Q: The target is a type II toxin-antitoxin system RelE/ParE family toxin from Treponema.

Target sequence: MEVEKKIHADFFKTEQNNEPVRDFLKALSPEDKKSVGADIMAVEMSWPIGYPMVRKLDTDLWEVRTGISDKRIGRIMFTVSGNTMILLDLFDNCVVE

Starting nanobody, numbered sequentially: EVQLVESGGGLVQAGGSLRLFCAASGFTFSKAIMAWLRQAPGKRREWVALIDRQGEAYYADSVKDRFTISRDNAKNTVSLQMNSLKPEDTAIYFCARLGDLDDVLWGQGTQVTVSS

Predicted complex (target, then binder):
């Protein structure tokens, strides 16, 4: 089934050929990957979506809140270029162990 | 078995109201992001409303202030209250569970027809 997405997520590649968000997602369990993926897809589908799911941090810089697991909340920083949601980095703001 | 079953569609006059329901089974509903999408004849499926795990609701501009999405985690249901309906709201409405990139679980859809 095809959904009309407003923007399409892609992974940022650093000058050192690292893909921080991609590497983080690869390390997640299938259930946690699905959870993070759902948060990303919500932004893709509904962009420009706002607070509280997405917060603007600066010109051309946003973050989406993601539930990595029941005890961890992550934030994915992204920018938008054309129709591409470029996933820049992920920060894990541990709430509970 | 994982499934979503929509109901509540029908024929309504412009300016009228309908409430759609979606019954979910086979997964941890409280951890899911749920959405309503619609597909009008000859158009691609577009999002209408989305409700996150915390119950915060988000709407497409075309339906904002007319539609209300809600969820009941005790009954595993998501609903869409549609008020002030317009002929352009005519579509098949789908309940959806968002997943990892490009993985969406869909219901069968329910037809909403708004006559002038």
């Amino acid at each position: 089934m095809e959904v009309e997405k407003k923007i399409h997520a892609d992974f940022f590649k650093t000058e050192q050929n690292n893909e921080p968000v991609r590497d983080f997602l690869k390390a997640l369990s299938p259930e946690d990957k699905k959870s993070v993926g759902a948060d990303i897809m919500a932004v893709e589908m509904s962009w420009p979506i706002g607070y509280p799911m997405v917060r603007k941090l600066d010109t051309d810089l946003w973050e989406v809140r993601t539930g990595i697991s029941d005890k961890r909340i992550g934030r994915i920083m992204f920018t938008v270029s054309g129709n591409t949601m470029i996933l820049l980095d992920l920060f894990d703001n541990c709430v509970v162990e | 078995e994982v499934q979503l079953v929509e109901s509540g569609g029908g024929l309504v006059q412009a300016g009228g109201s309908l409430r759609l329901f979606c019954a979910a089974s086979g997964f941890t509903f409280s951890k899911a992001i749920m959405a309503w999408l619609r597909q009008a004849p000859g158009k691609r499926r577009e999002w209408v409303a989305l409700i996150d795990r915390q119950g915060e609701a988000y709407y497409a501009d075309s339906v904002k202030d007319r539609f209300t999405i809600s969820r009941d985690n005790a009954k595993n249901t998501v609903s869409l209250q549609m008020n002030s309906l317009k002929p352009e709201d005519t579509a098949i409405y789908f309940c959806a569970r968002l997943g990892d990139l490009d993985d969406v679980l869909w219901g069968q859809g329910t037809q909403v027809t708004v006559s002038s």

A: All structures and outcomes here are computed, not measured.

Q: Is the G99S variant a stronger binder than the starting design?

A: Yes, it is predicted to be stronger, and becomes the template. In CDR3, glycine's backbone hydrogen bond to target A38 gives way to serine's faint contact with K34 and A38. The contacts don't explain the gain.

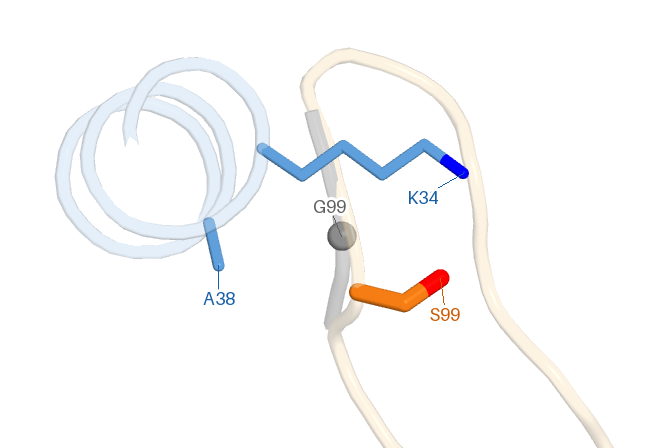
G99S beside target K34 and A38, with the old side chain gray, the new one orange and target residues blue. Here and below, any dashes link polar atoms that lie close in one sampled model; the text counts only contacts that most of the models share.

Q: Does A35Q+R53N make this a better binder?

A: No, a far worse one, with no reliable pose predicted. In CDR1, A35 only grazes target M45, but R53 in CDR2 hydrogen-bonds to target S35 and forms a salt bridge with D39. Asparagine is probably too short to replace it, and lacks the charge.

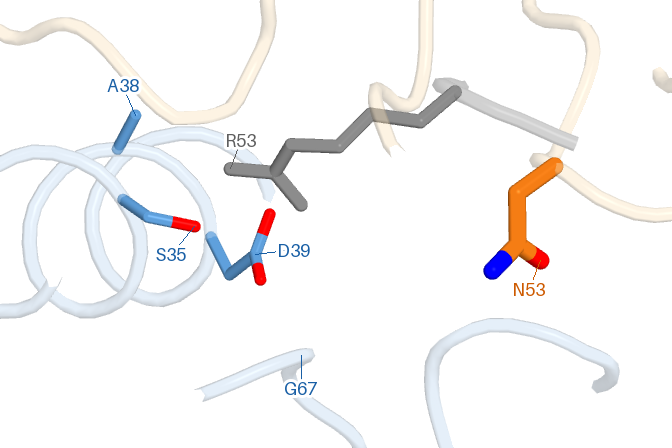
R53N with target S35, A38 and D39.

Q: Does R53K+L98K outperform the template?

A: No, it is predicted to underperform badly, with no dependable placement. Lysine keeps R53's charge but not its hydrogen-bonding geometry. L98, in CDR3, lies against target M41, A42 and M45, a greasy patch likely to resist a charge.

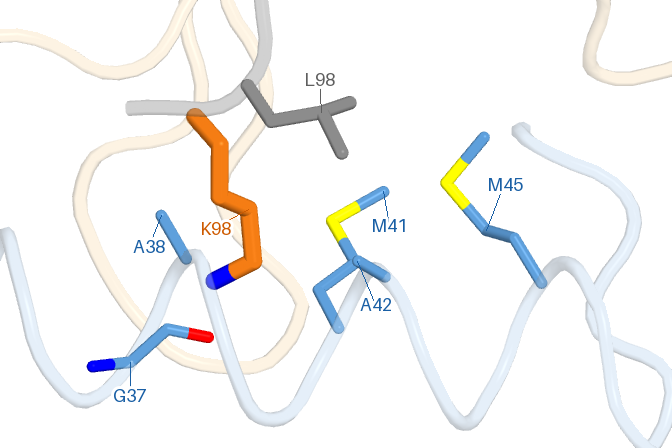
L98K with target M41, A42 and M45.

Q: Is it correct to say that E56G outperforms the template?

A: Incorrect; it is predicted to underperform. E56 in CDR2 rests against target P52, and glycine has no side chain to do so. New contacts from binder I33 and L101 apparently don't compensate.

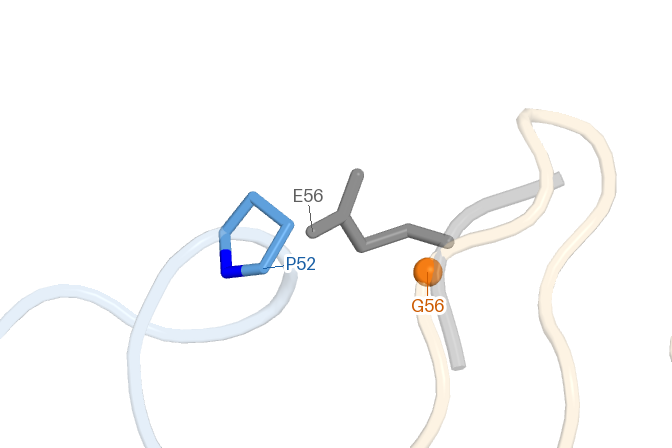
E56G with target P52.

Q: Should D52Q+R53Y bind worse than the template?

A: Yes, far worse in the prediction, which finds no convincing pose. These neutral replacements remove the charges behind two CDR2 salt bridges, D52 to target R65 and R53 to target D39. Either loss could matter.

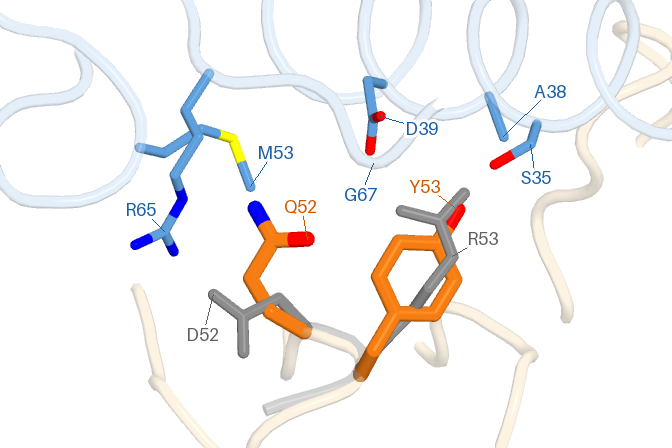
D52Q+R53Y laid onto the template's pose, with target S35, D39 and R65.

Q: Does D102Y leave binding unchanged?

A: No, predicted binding goes down. D102 in CDR3 pairs with target K5, while tyrosine only brushes M41. The salt bridge seems to be worth more than escaping the nearby negative charge of target E44.

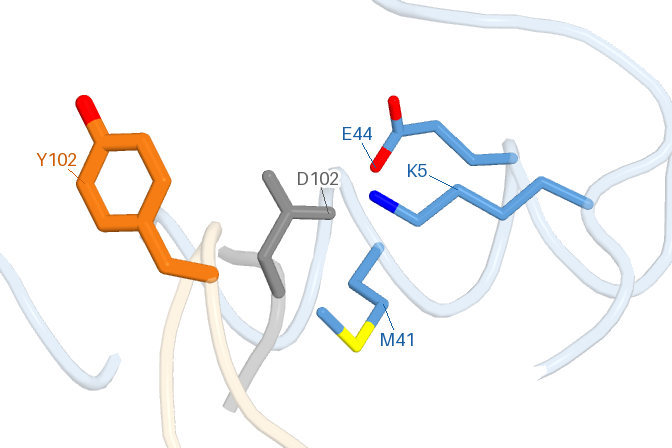
D102Y with target K5, M41 and E44.

Q: Is Q54R+V104D a stronger binder than the template?

A: No, it is predicted to be weaker. In CDR2, arginine replaces a light touch on target R65 with a likely repulsion. In CDR3, aspartate gives up valine's slight contact with target M41, and binder L101 shifts from target I40 to M41 and M45.

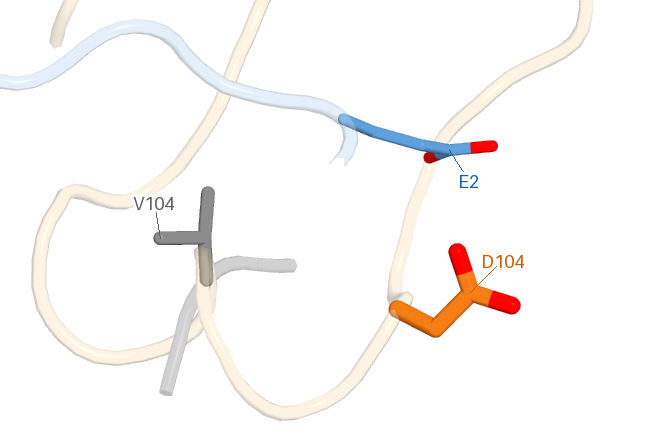
V104D near target E2, with the old binder laid onto the new pose.

Q: Does L98F+D100E make this a better binder?

A: No, a far worse one by prediction. F98 keeps leucine's contacts and adds target A38, while E100 in CDR3 lies against target K34 just as aspartate does. The contacts don't explain the drop, though the larger side chains may fit poorly.

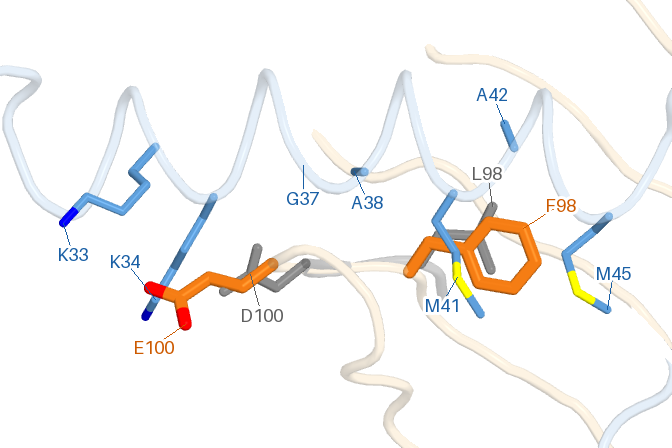
L98F+D100E with target K34, A38, M41, A42 and M45.

Q: Does L50R+D100G outperform the template?

A: No, it is predicted to fall far short. R50 in CDR2 keeps leucine's contact with target A42 and adds a hydrogen bond to S46, while G100 only skims the target helix around K34. Binder Y58 loses its hydrogen bond to target M53, and L98 its contact with M41. A long, charged side chain at 50 may disturb this largely nonpolar area.

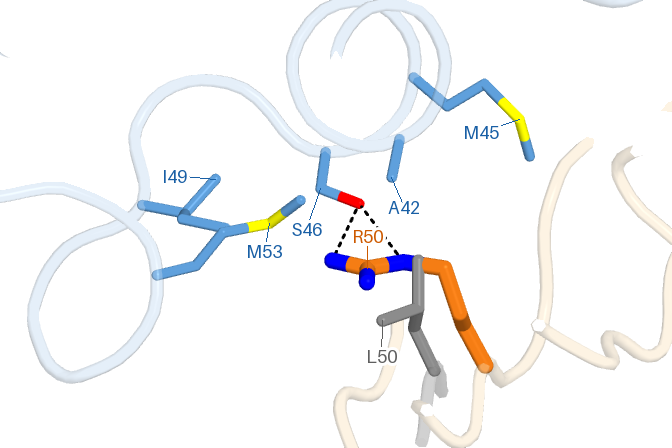
L50R with target A42, M45, S46 and M53.

Q: Is it correct to say that L50F+D100Q outperforms the template?

A: Incorrect; it is predicted to underperform. F50 reaches beyond target A42 to M45, I49 and M53, and Q100 lies against G37 instead of K34. But binder L101 loses target I40 and D102 loses its salt bridge to K5, which may outweigh the added packing.

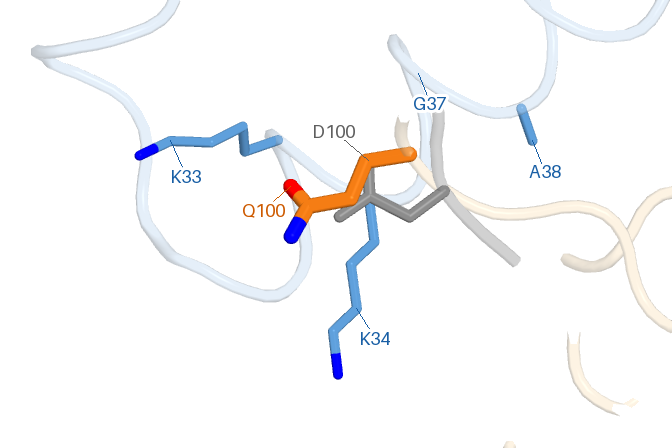
D100Q with target K34, G37 and A38.

Q: Should R53N alone bind worse than the template?

A: Yes, it is expected to bind worse. Asparagine makes no lasting contact, forfeiting the bonds to target S35 and D39. This isolates arginine's value, and suggests that A35Q added to the larger drop seen earlier.

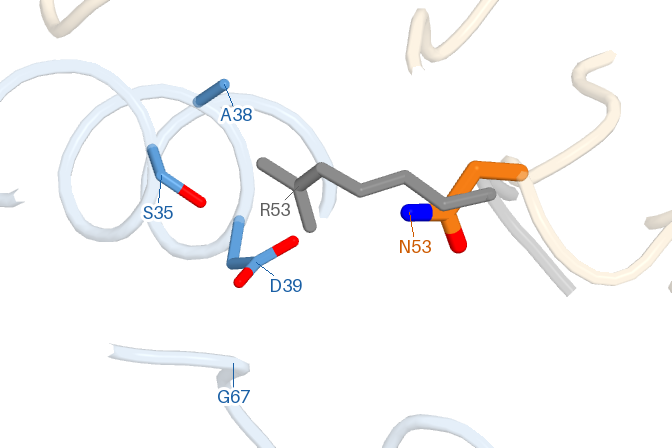
R53N with target S35 and D39.

Q: Does L50S+R53K leave binding unchanged?

A: No, predicted binding falls sharply, and the pose is uncertain. Serine removes much of the nonpolar side chain facing target A42, and lysine may not reproduce arginine's bonds to S35 and D39. Their separate costs are unknown.

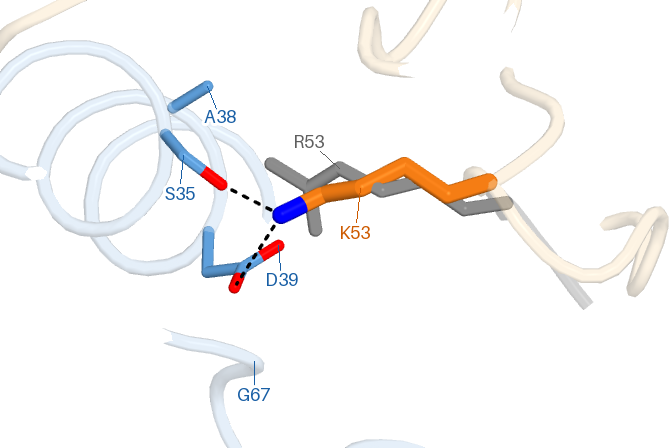
R53K with target S35, A38 and D39.

Q: Is L101F+V104I a stronger binder than the template?

A: Yes, it is predicted to be stronger, and becomes the template. F101 keeps leucine's contact with target I40 and adds L25 and G37, while I104 settles against M41, which valine only grazes. Both CDR3 swaps plausibly fill nonpolar space better.

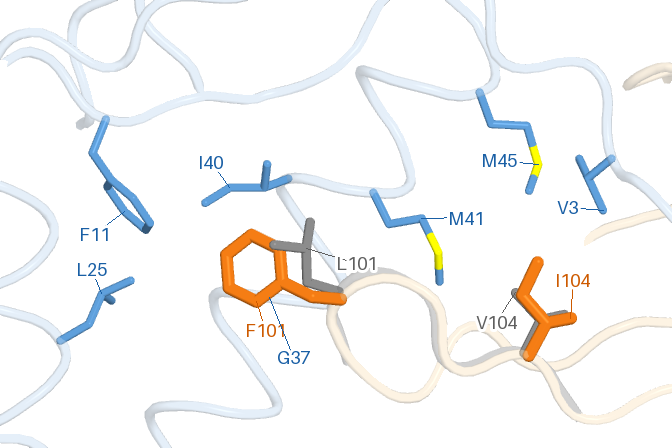
L101F+V104I with target L25, G37, I40 and M41.

Q: Does D52L+F101N make this a better binder?

A: No, a far worse one by prediction. L52 trades the salt bridge with target R65 for contact with M53. N101 leaves target L25, G37 and I40 to hydrogen-bond with K5, which binder D102 no longer pairs with. A new salt bridge from binder D103 to target K34 apparently cannot repay these losses.

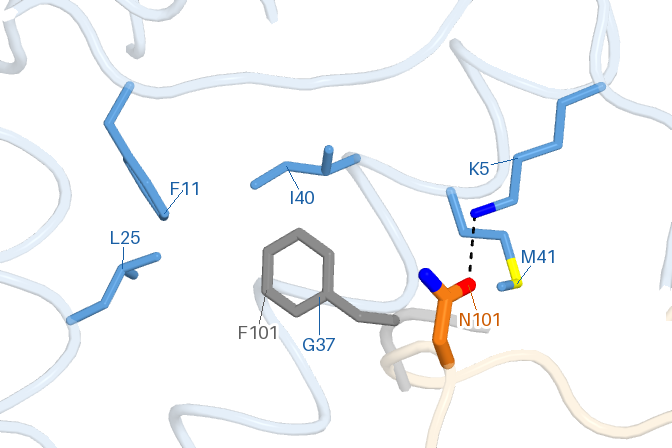
F101N with target K5, L25, G37 and I40.

Q: Does A32H+D100G outperform the template?

A: Yes, it is predicted to outperform, and becomes the template. Position 32 in CDR1 makes no stable contact before or after. G100 exchanges aspartate's packing against target K34 for light contact with K34, G37, A38 and M41. Glycine may ease the loop's fit, though neither swap is isolated. The result also points to L50R as the likelier problem in L50R+D100G.

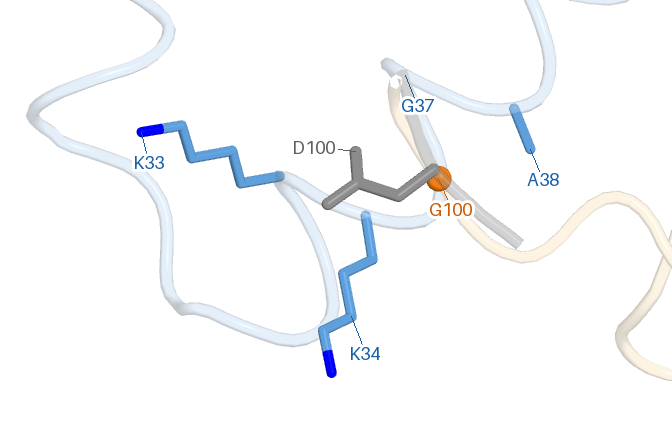
D100G with target K34, G37 and A38.

Q: Is it correct to say that E56Y+G100L outperforms the template?

A: Incorrect; it is predicted to do far worse. Y56 rests on target P52 as glutamate does. L100 presses against target G37, while binder F101 loses L25, G37 and I40, suggesting that leucine displaces its neighbor.

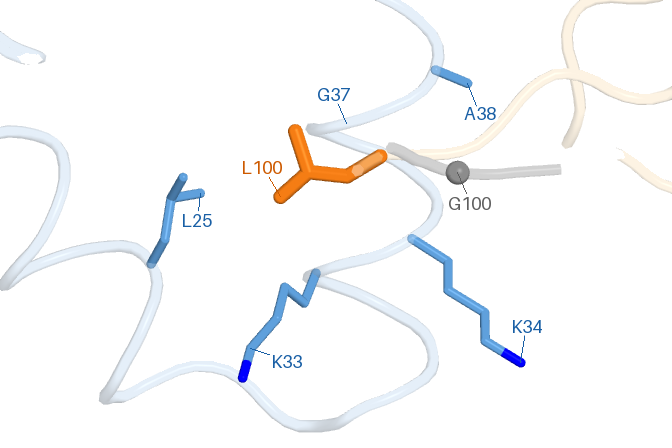
G100L with target L25, K34 and G37.

Q: Should I33T+S99T bind worse than the template?

A: No, it is predicted to bind about the same, and the template stays. T33 in CDR1 has a lighter hold on target D39 than isoleucine, and T99, like serine, only skims the helix. Binder R53 loses its hydrogen bond to the backbone of target S35, apparently at little net cost.

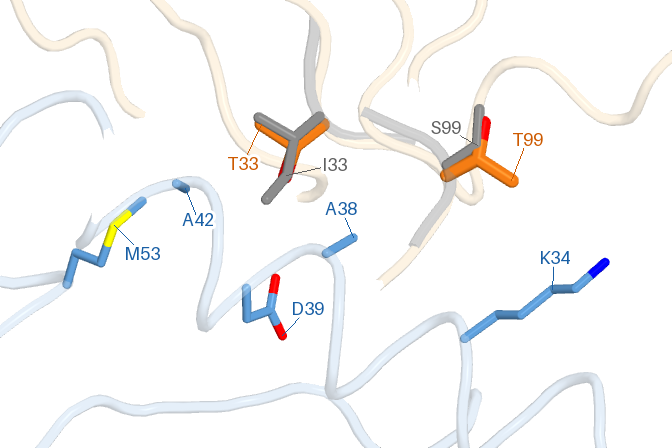
I33T+S99T with target K34, A38 and D39.

Q: Which design comes out best?

A: The one carrying A32H+G99S+D100G+L101F+V104I. It is predicted to bind far better than the start, with a confidently modelled interface.

Final sequence: EVQLVESGGGLVQAGGSLRLFCAASGFTFSKHIMAWLRQAPGKRREWVALIDRQGEAYYADSVKDRFTISRDNAKNTVSLQMNSLKPEDTAIYFCARLSGFDDILWGQGTQVTVSS

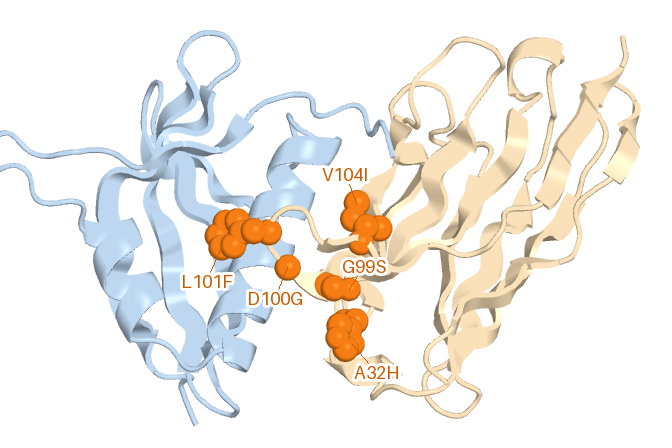
The final complex, with the target pale blue, the binder pale orange and side chains that differ from the start as orange spheres.

Q: What does this target want from a binder?

A: The predictions favor nonpolar CDR3 side chains on its helical face: L98 against target M41, A42 and M45, F101 against L25, G37 and I40, and I104 against M41. Between them, small residues at 99 and 100 suit the best design.

Around that patch, they favor matched charges: binder R53 with target D39 and S35, D52 with R65, and D102 with K5. Binder E56 and Y58 cover the target loop around P52. Framework residues R45, W47 and W106 also contact the target, at its N-terminus and around M45, though no swap probes them.

The predictions disfavor replacing R53 or D102, or stripping the side chain from 56. With less certainty, since these swaps come in pairs, they also disfavor replacing D52, L50 or L98, putting polar residues at 101 or 104, placing a positive charge beside target R65, and adding bulk at 100.